# Fitting a nanobody to a bacterial prolyl isomerase

A lone tryptophan, set in a helix, stands out at the binding site of our target, a bacterial peptidyl-prolyl cis-trans isomerase. The binder is a 123-residue nanobody. Every structure and outcome here is a computational prediction, not a measurement.

Target sequence: MKINPAAKAAVGAKGGKEEEQHPRPKLALDAAFKKQRSGLEIYVERPGDGRKIEKGSKVTVHYEGWLADSFAPFDSSRAKRKPYTLEQGAGKVIAGWEEALAGVRQGTKLQIRIPAKLAYGPQGVPQMDIPPSANLIFKIEILKVEPPQDTPKNGRARVIA

Starting nanobody: EVQLVESGGGLVQPGGSLRLSCAASGFTFSTYWMSWVRQAPGKGLEWIGTIGPDGDTLYNPSLKSLVTISRDNSKNTLYLQMNSLRAEDTATYYCAAVNLSGFEPGQALKWYWGQGTTVTVSS

In silico complex, binder last:
Amino acid sequence: MKINPAAKAAVGAKGGKEEEQHPRPKLALDAAFKKQRSGLEIYVERPGDGRKIEKGSKVTVHYEGWLADSFAPFDSSRAKRKPYTLEQGAGKVIAGWEEALAGVRQGTKLQIRIPAKLAYGPQGVPQMDIPPSANLIFKIEILKVEPPQDTPKNGRARVIA
Amino acid sequence: EVQLVESGGGLVQPGGSLRLSCAASGFTFSTYWMSWVRQAPGKGLEWIGTIGPDGDTLYNPSLKSLVTISRDNSKNTLYLQMNSLRAEDTATYYCAAVNLSGFEPGQALKWYWGQGTTVTVSS
């Protein structure tokens, strides 16, 4: 895997004098995002009415990602025509995704702004166009939610609490 | 089983040069992305640079003129050459490694870290 030339340029933006700017993607106005205690910001573009995500859920999404400071795009599952499947609560996705997807329903479209501490931190992933300390923006669409495998019934795991 | 061991730290005078090494084992070194990161006393982590399997290298712009990162895949070793050292370069220097095969943004990453080697720049 070779370093993307844009990644070399983006590394300079965080510690340097100039920041390359890109057209703002179609996002809600900043005021529409609801800030969480963690610093995560969430805008529900479209609420879903399907199955609720819970710990252990198998969640299939489409996503698009941009650097928050420059609006430079760094990935899109739609462009790759490959939805991404994750297990909620398994620690396999960044903390900002874990928080944003909790309790969300199938069919939901989210826009989220993720501070670096809930993403890739001070190291970033510069080889994938995510520079050090990058704040990220994602659009995420919840395509499919499957219940945890250990659920013996229609989503009810426990009665006694 | 994954091990990263930094060496070459120590006391150096201002204006001096130092070469750090990171010996790697327990994974296929030639396919991993390698980074140098430092932490000055009382400060947060500062990324120095990253080198890919093919040798392509990215640097922190504020350090680019002072450092050179290289790797020798035949020796499973990562290097950091530092020149024109100043007191502010006093820090613990860490080697880090990550496998990015199949990585997609949104996924968490598993970084492997060395224990660090301390560089002190002082008269």
């Amino acid at each position: 895997m070779k370093i993307n030339p844009a990644a070399k340029a983006a590394v300079g933006a965080k510690g340097g004098k100039e920041e390359e700017q890109h057209p703002r993607p179609k996002l809600a106005l900043d005021a529409a995002f609801k800030k969480q205690r963690s610093g995560l910001e969430i805008y529900v573009e479209r609420p879903g009415d399907g199955r609720k995500i819970e710990k252990g859920s198998k969640v299939t999404v489409h996503y698009e990602g941009w650097l928050a400071d420059s609006f430079a795009p760094f990935d899109s599952s739609r462009a790759k025509r490959k939805p991404y499947t994750l297990e909620q609560g398994a620690g396999k996705v960044i903390a900002g995704w874990e928080e944003a997807l909790a309790g969300v329903r199938q069919g939901t479209k989210l826009q989220i702004r993720i501070p670096a501490k809930l993403a890739y931190g001070p190291q970033g992933v510069p080889q994938m166009d995510i520079p050090p300390s990058a704040n990220l923006i994602f659009k995420i669409e919840i395509l499919k939610v499957e219940p945890p495998q250990d659920t013996p019934k229609n989503g009810r795991a426990r009665v006694i609490a | 089983e994954v091990q990263l061991v930094e060496s070459g730290g120590g006391l150096v005078q201002p204006g001096g040069s130092l070469r750090l090494s990171c010996a790697a084992s327990g994974f296929t070194f030639s396919t991993y992305w390698m980074s140098w990161v430092r932490q000055a006393p009382g400060k947060g982590l500062e990324w120095i640079g990253t080198i890919g399997p093919d040798g392509d290298t990215l640097y922190n712009p504020s350090l680019k003129s002072l450092v050179t990162i290289s790797r020798d895949n035949s020796k499973n070793t990562l290097y950091l050459q530092m020149n024109s050292l100043r007191a502010e370069d006093t820090a613990t220097y860490y080697c880090a490694a990550v496998n990015l095969s199949g990585f997609e943004p949104g996924q968490a990453l598993k970084w492997y870290w060395g224990q660090g080697t301390t560089v002190t720049v002082s008269s």

Numbering runs sequentially along each chain, not by an antibody scheme. Initially, the nanobody's third binding loop, CDR3, supplies most contacts, including hydrogen bonds to the target's Tyr84, Lys92, Ile94 and Tyr120. Each candidate mutates the working design, meaning the best nanobody so far, and is compared with it.

## 1. A108V and L109W

Problem: The binder's Ala108 touches target Lys92 and Val93, with a backbone hydrogen bond to Lys92, while Leu109 rests on target Tyr120. What do the larger side chains of A108V and L109W do?

Solution: The candidate ranks lower and is set aside. It has no reliably predicted pose. Crowding is plausible, but neither mutation can be singled out.

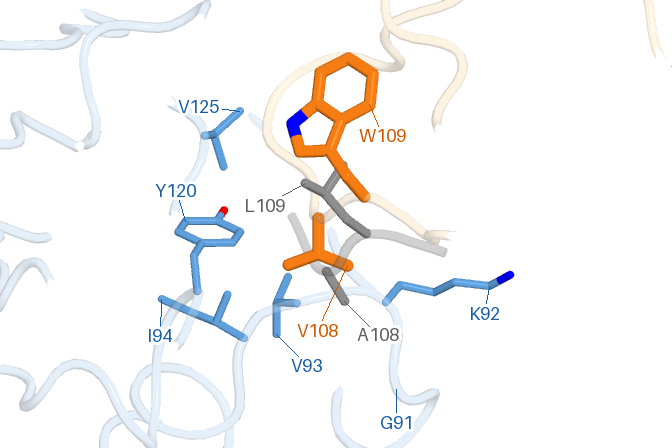
A108V and L109W laid onto the earlier pose, with old side chains gray, new ones orange and target residues, including Lys92, Val93 and Tyr120, blue. Dashes in these pictures mark polar contacts in a single prediction; the discussion ignores those that don't recur across predictions.

## 2. D56Y

Problem: Asp56, in the binder's CDR2 loop, touches target Ile3. What happens when D56Y exchanges its charge for an aromatic ring?

Solution: The mutation is predicted to be harmless but offers no gain, so Asp56 stays. Tyr56 finds no steady partner, and binder Leu100 loses contact with target Val125.

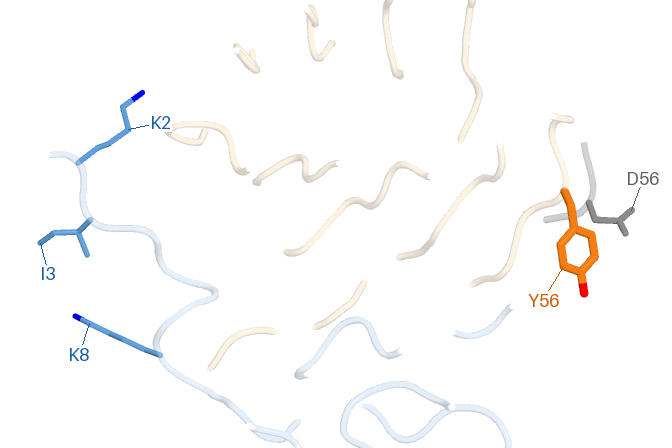
D56Y near target Lys2, Ile3 and Lys8.

## 3. P105I and Q107F

Problem: Binder Pro105 lies against target Phe74 and Asp75, while Gln107 touches and hydrogen-bonds to target Tyr84. How do P105I and Q107F fare?

Solution: The pair ranks higher and enters the working design. Ile105 contacts target Phe74, Met128 and Ile130. Phe107 gives up the bond to Tyr84 but still leans on it, and keeps a backbone hydrogen bond to target Tyr120. Burying more nonpolar surface probably helps, though the credit cannot be divided.

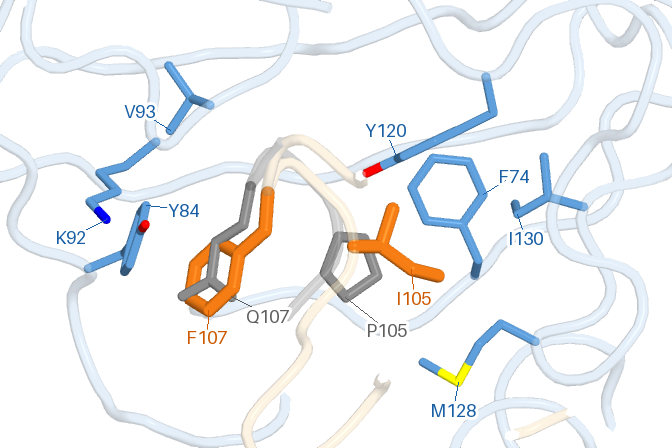
P105I and Q107F among target Phe74, Tyr84, Met128 and Ile130.

## 4. L58F and F103Y

Problem: Binder Leu58 meets target Ile3, Pro126 and Gln127, and Phe103 meets target Tyr120, Val125 and Met128. What follows from L58F and F103Y?

Solution: This candidate underperforms badly in silico and is dropped. No dependable pose emerges. The new hydroxyl might sit poorly among nonpolar neighbours, but the two effects are not separated.

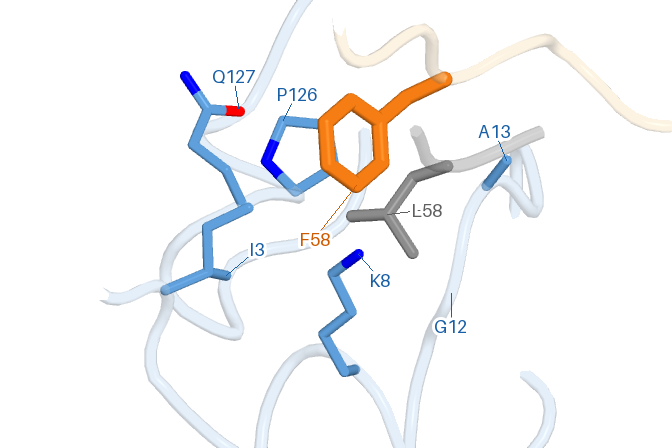
L58F with target Ile3, Lys8, Pro126 and Gln127.

## 5. D56S

Problem: Binder Asp56 still touches target Ile3. How does the smaller, neutral side chain of D56S compare?

Solution: It ranks far lower, and Asp56 remains. The nanobody can no longer be placed with confidence. Since tyrosine removes the same charge and contact harmlessly in candidate 2, the contacts do not explain this result.

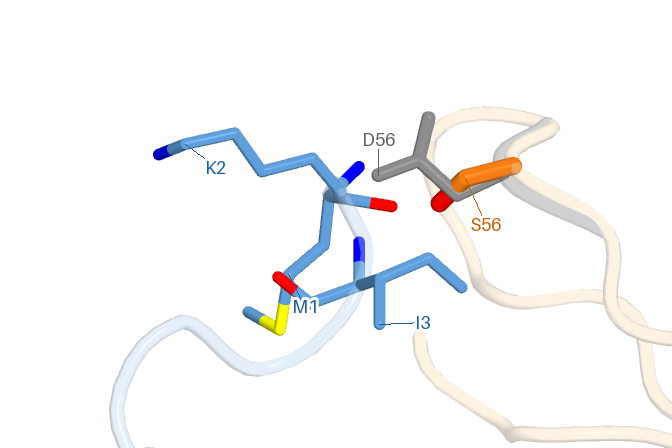
D56S laid onto the earlier pose beside target Met1, Lys2 and Ile3.

## 6. D56E, A96R and L100W

Problem: The binder's Asp56 touches target Ile3, Ala96 grazes target Gln123, and Leu100 rests on target Gln127. What comes of enlarging all three with D56E, A96R and L100W?

Solution: The trio is predicted to be very harmful and is discarded. With no trustworthy pose to inspect, excess bulk is only a guess.

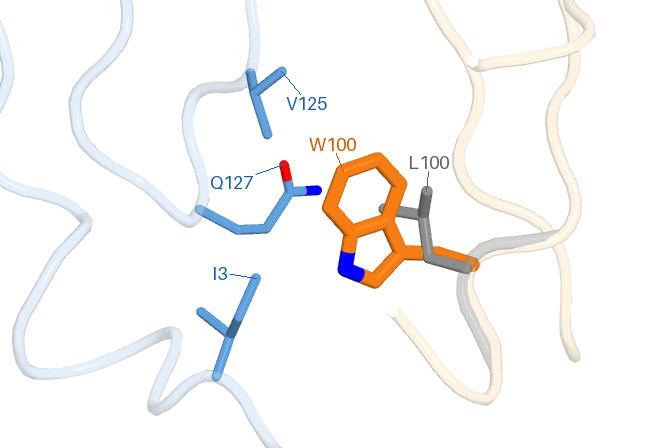
L100W near target Ile3, Val125 and Gln127.

## 7. F103W

Problem: Binder Phe103 sits against target Tyr120, Val125 and Met128. How does this patch respond to the broader ring system of F103W?

Solution: The mutation is predicted to improve binding and is kept. Trp103 contacts target Tyr120, Met128 and Ile130. Nearby, binder Leu100 gains target Val125, and binder Ile105 reaches target Phe138. The indole likely covers this hydrophobic patch more fully.

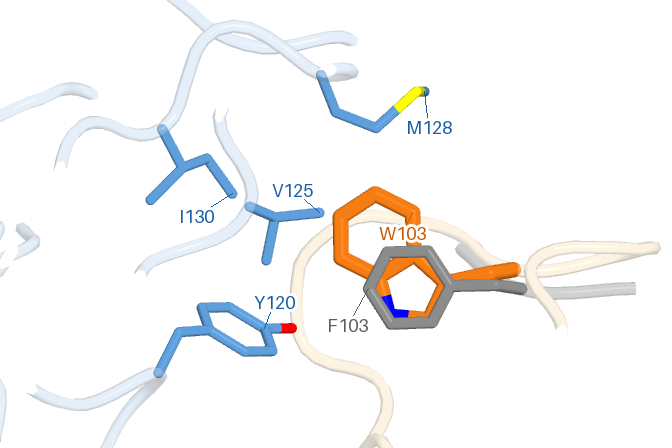
F103W beside target Tyr120, Val125, Met128 and Ile130.

## 8. G106L

Problem: Binder Gly106 hydrogen-bonds through its backbone to target Ile94 and Tyr120. What happens when G106L gives it a side chain?

Solution: The candidate outperforms the working design in silico and replaces it. Leu106 keeps both bonds and nestles among the target's Tyr63, Tyr84, Phe138 and Trp97, the helical tryptophan. The pose shifts, and binder Glu104 loses a salt bridge to target Lys80. Filling an aromatic pocket with a nonpolar side chain apparently outweighs that loss.

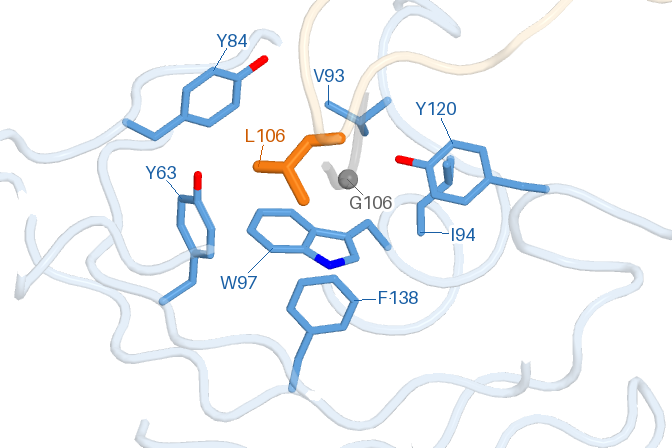
G106L among target Tyr63, Tyr84, Trp97 and Phe138.

## 9. L58F and E104R

Problem: Binder Leu58 now touches target Ile3, Ala7, Lys8, Pro126 and Gln127, while Glu104 has no steady partner. What do L58F and the charge reversal E104R bring?

Solution: Together they are predicted to be helpful, and both carry forward. Phe58 retains only Pro126 and Gln127. Arg104 lies against target Tyr84, though near the like charge of target Lys80. A ring against proline, or the new tyrosine contact, may account for the gain. Evidently Phe58, also present in candidate 4, can be accommodated.

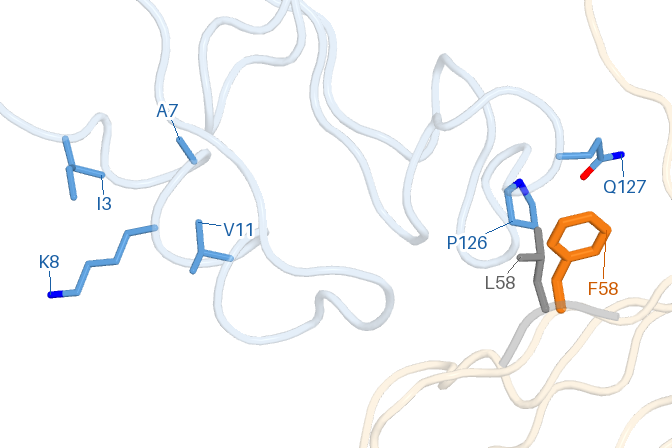
L58F with target Ile3, Ala7, Lys8, Pro126 and Gln127.

## 10. F58D and I105M

Problem: Binder Phe58 covers target Pro126 and Gln127, and Ile105 touches target Phe74, Asp75, Met128 and Ile130. Where do F58D and I105M leave the design?

Solution: It ranks far lower, so neither is kept. Asp58 only skims its neighbours, and Met105 lacks the Met128 contact. Trading a ring for a short, charged group beside proline is a plausible cost, although methionine may contribute.

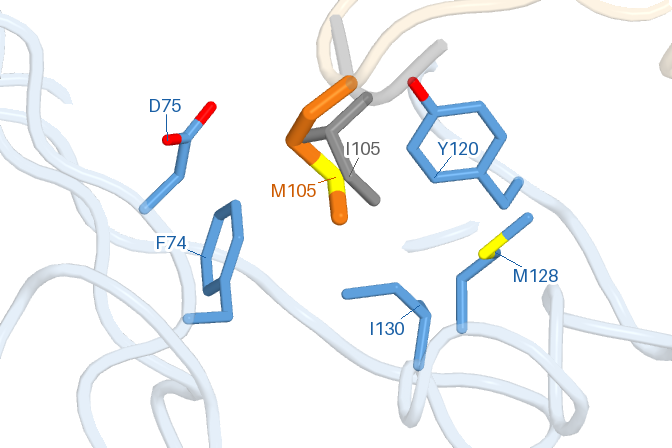
I105M near target Phe74, Asp75, Met128 and Ile130.

## 11. I105L and L106G

Problem: Binder Ile105 spans target Phe74, Asp75, Met128 and Ile130, while Leu106 fills the aromatic pocket. What is the effect of I105L with the reversion L106G?

Solution: The pair is predicted to impair binding severely and is rejected. Leu105 instead contacts target Gly65, Phe74 and Phe138. Gly106 preserves the backbone bonds but vacates the pocket, which candidate 8 suggests is a substantial part of the loss.

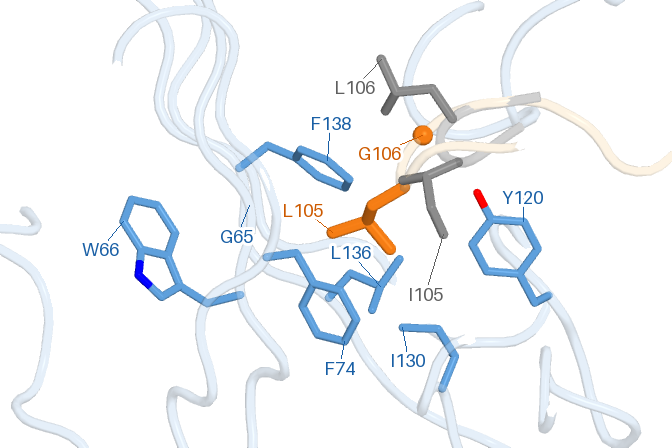
L106G and I105L with target Gly65, Phe74, Tyr120 and Phe138.

## 12. A108I

Problem: Binder Ala108 shares a backbone hydrogen bond with target Lys92. What does the branched side chain of A108I change?

Solution: The candidate underperforms by a wide margin in silico, and alanine stays. Ile108 keeps the bond and adds contacts with target Lys92 and Val93, but the pose moves and binder Ile105 loses target Met128. The extra bulk may push the loop out of its preferred seat.

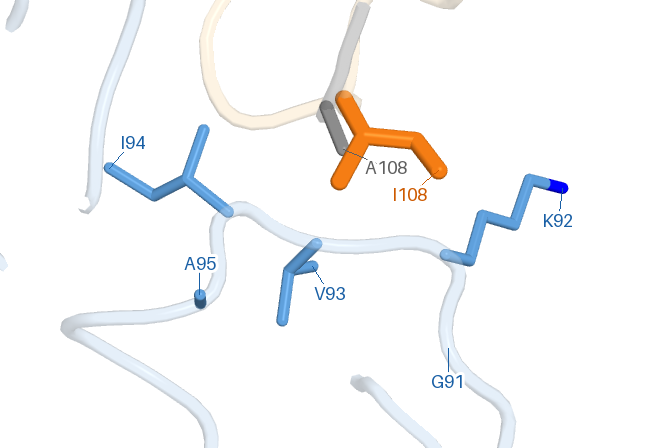
A108I beside target Gly91, Lys92, Val93 and Ile94.

## 13. F107D and A108S

Problem: Binder Phe107 now leans on target Lys92, whose backbone bonds to binder Ala108. How do the polar replacements F107D and A108S perform?

Solution: They are predicted to be strongly harmful and are left behind. Ser108 adds a hydrogen bond to the backbone of target Gly91 and touches target Val93. However, Asp107 makes only glancing contacts, and binder Arg104 leaves target Tyr84. The new bond probably cannot repay the lost packing.

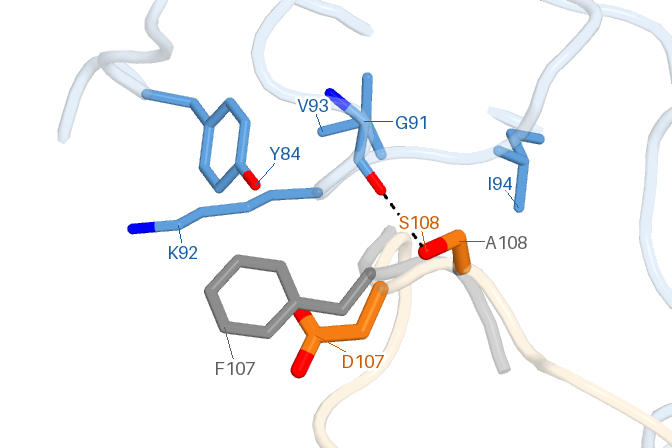
A108S and F107D near target Tyr84, Gly91, Lys92 and Val93.

## 14. W103F, I105L and F107E

Problem: The binder's Trp103 touches target Tyr120 and Val125, Ile105 reaches target Phe74, Asp75, Met128 and Ile130, and Phe107 meets target Lys92. What results from W103F, I105L and F107E?

Solution: The combination ranks lower, leaving the working design unchanged. Phe103 contacts Tyr120 and Met128, Leu105 loses Phe74 and Asp75, and Glu107 offers just a backbone bond to Tyr120, with no salt bridge to Lys92. Reduced hydrophobic coverage may be the shared cause.

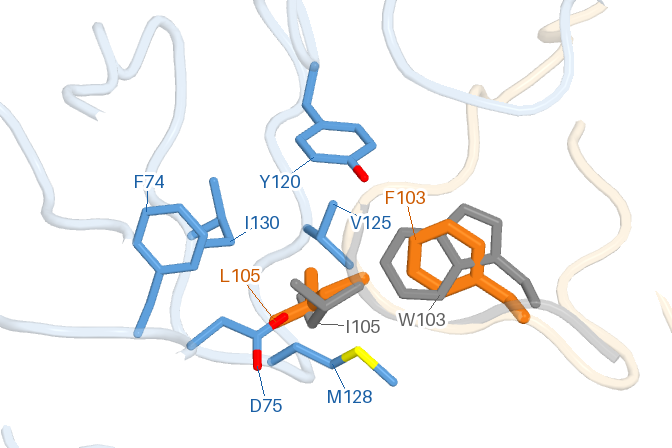
I105L and W103F among target Phe74, Tyr120, Met128 and Ile130.

## 15. T57V, L109I and K110R

Problem: Binder Leu109 rests on target Tyr120, while binder Thr57 and Lys110 lack steady target contacts. What do T57V, L109I and K110R do together?

Solution: The candidate ranks higher and becomes the working design. Ile109 touches target Val125 as well as Tyr120, Arg110 hydrogen-bonds to the backbone of target Gly91, and Val57 has no lasting partner. Either new contact could underlie the gain, but no mutation is tested alone.

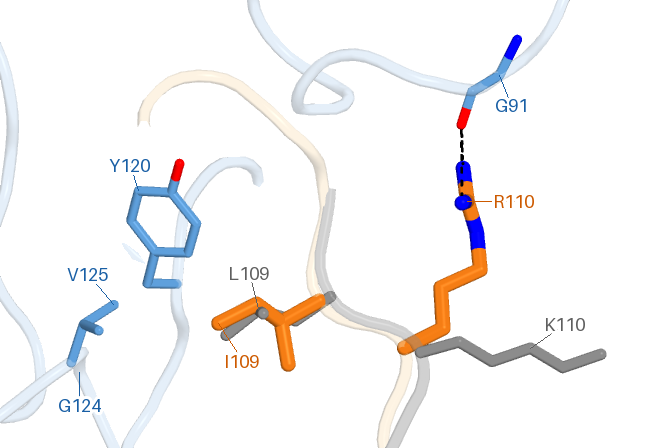
L109I and K110R with target Gly91, Tyr120 and Val125.

## What this target wants

Candidate 15 is the overall best and ranks far higher than the start. It carries T57V, L58F, F103W, E104R, P105I, G106L, Q107F, L109I and K110R.

Final nanobody: EVQLVESGGGLVQPGGSLRLSCAASGFTFSTYWMSWVRQAPGKGLEWIGTIGPDGDVFYNPSLKSLVTISRDNSKNTLYLQMNSLRAEDTATYYCAAVNLSGWRILFAIRWYWGQGTTVTVSS

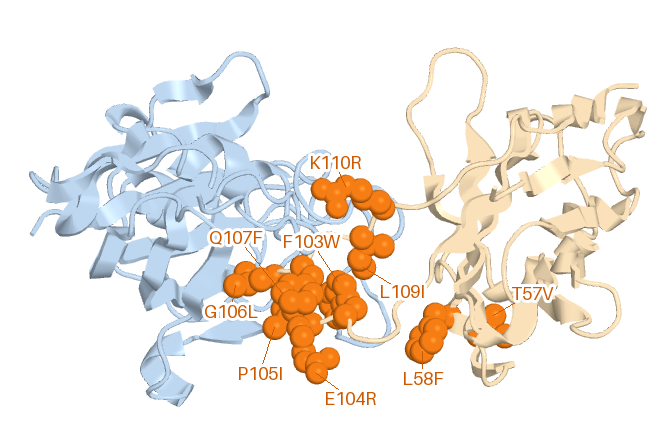
The final complex, with the target pale blue, the binder pale orange and side chains that differ from the start as orange spheres.

The predictions favor a hydrophobic CDR3 anchored by backbone hydrogen bonds to target Lys92, Ile94 and Tyr120. The clearest evidence, from single mutations, supports binder Leu106 in the pocket around target Trp97, binder Trp103 against target Tyr120 and Met128, and a small alanine at binder position 108.

Combined mutations lend more tentative support to the binder's isoleucines at 105 and 109, phenylalanines at 58 and 107, and arginines at 104 and 110. In the confidently modelled final interface, the nanobody framework also contributes: its Ser35, Val37, Leu45, Trp47 and Trp113 gather around target Pro122 and Gln123.

The predictions argue against bulk at binder position 108, serine at 56 and, less certainly, acidic replacements for the rings at 58 and 107. They also disfavor glycine at 106, which keeps the backbone bonds but has no side chain to fill the target's aromatic pocket.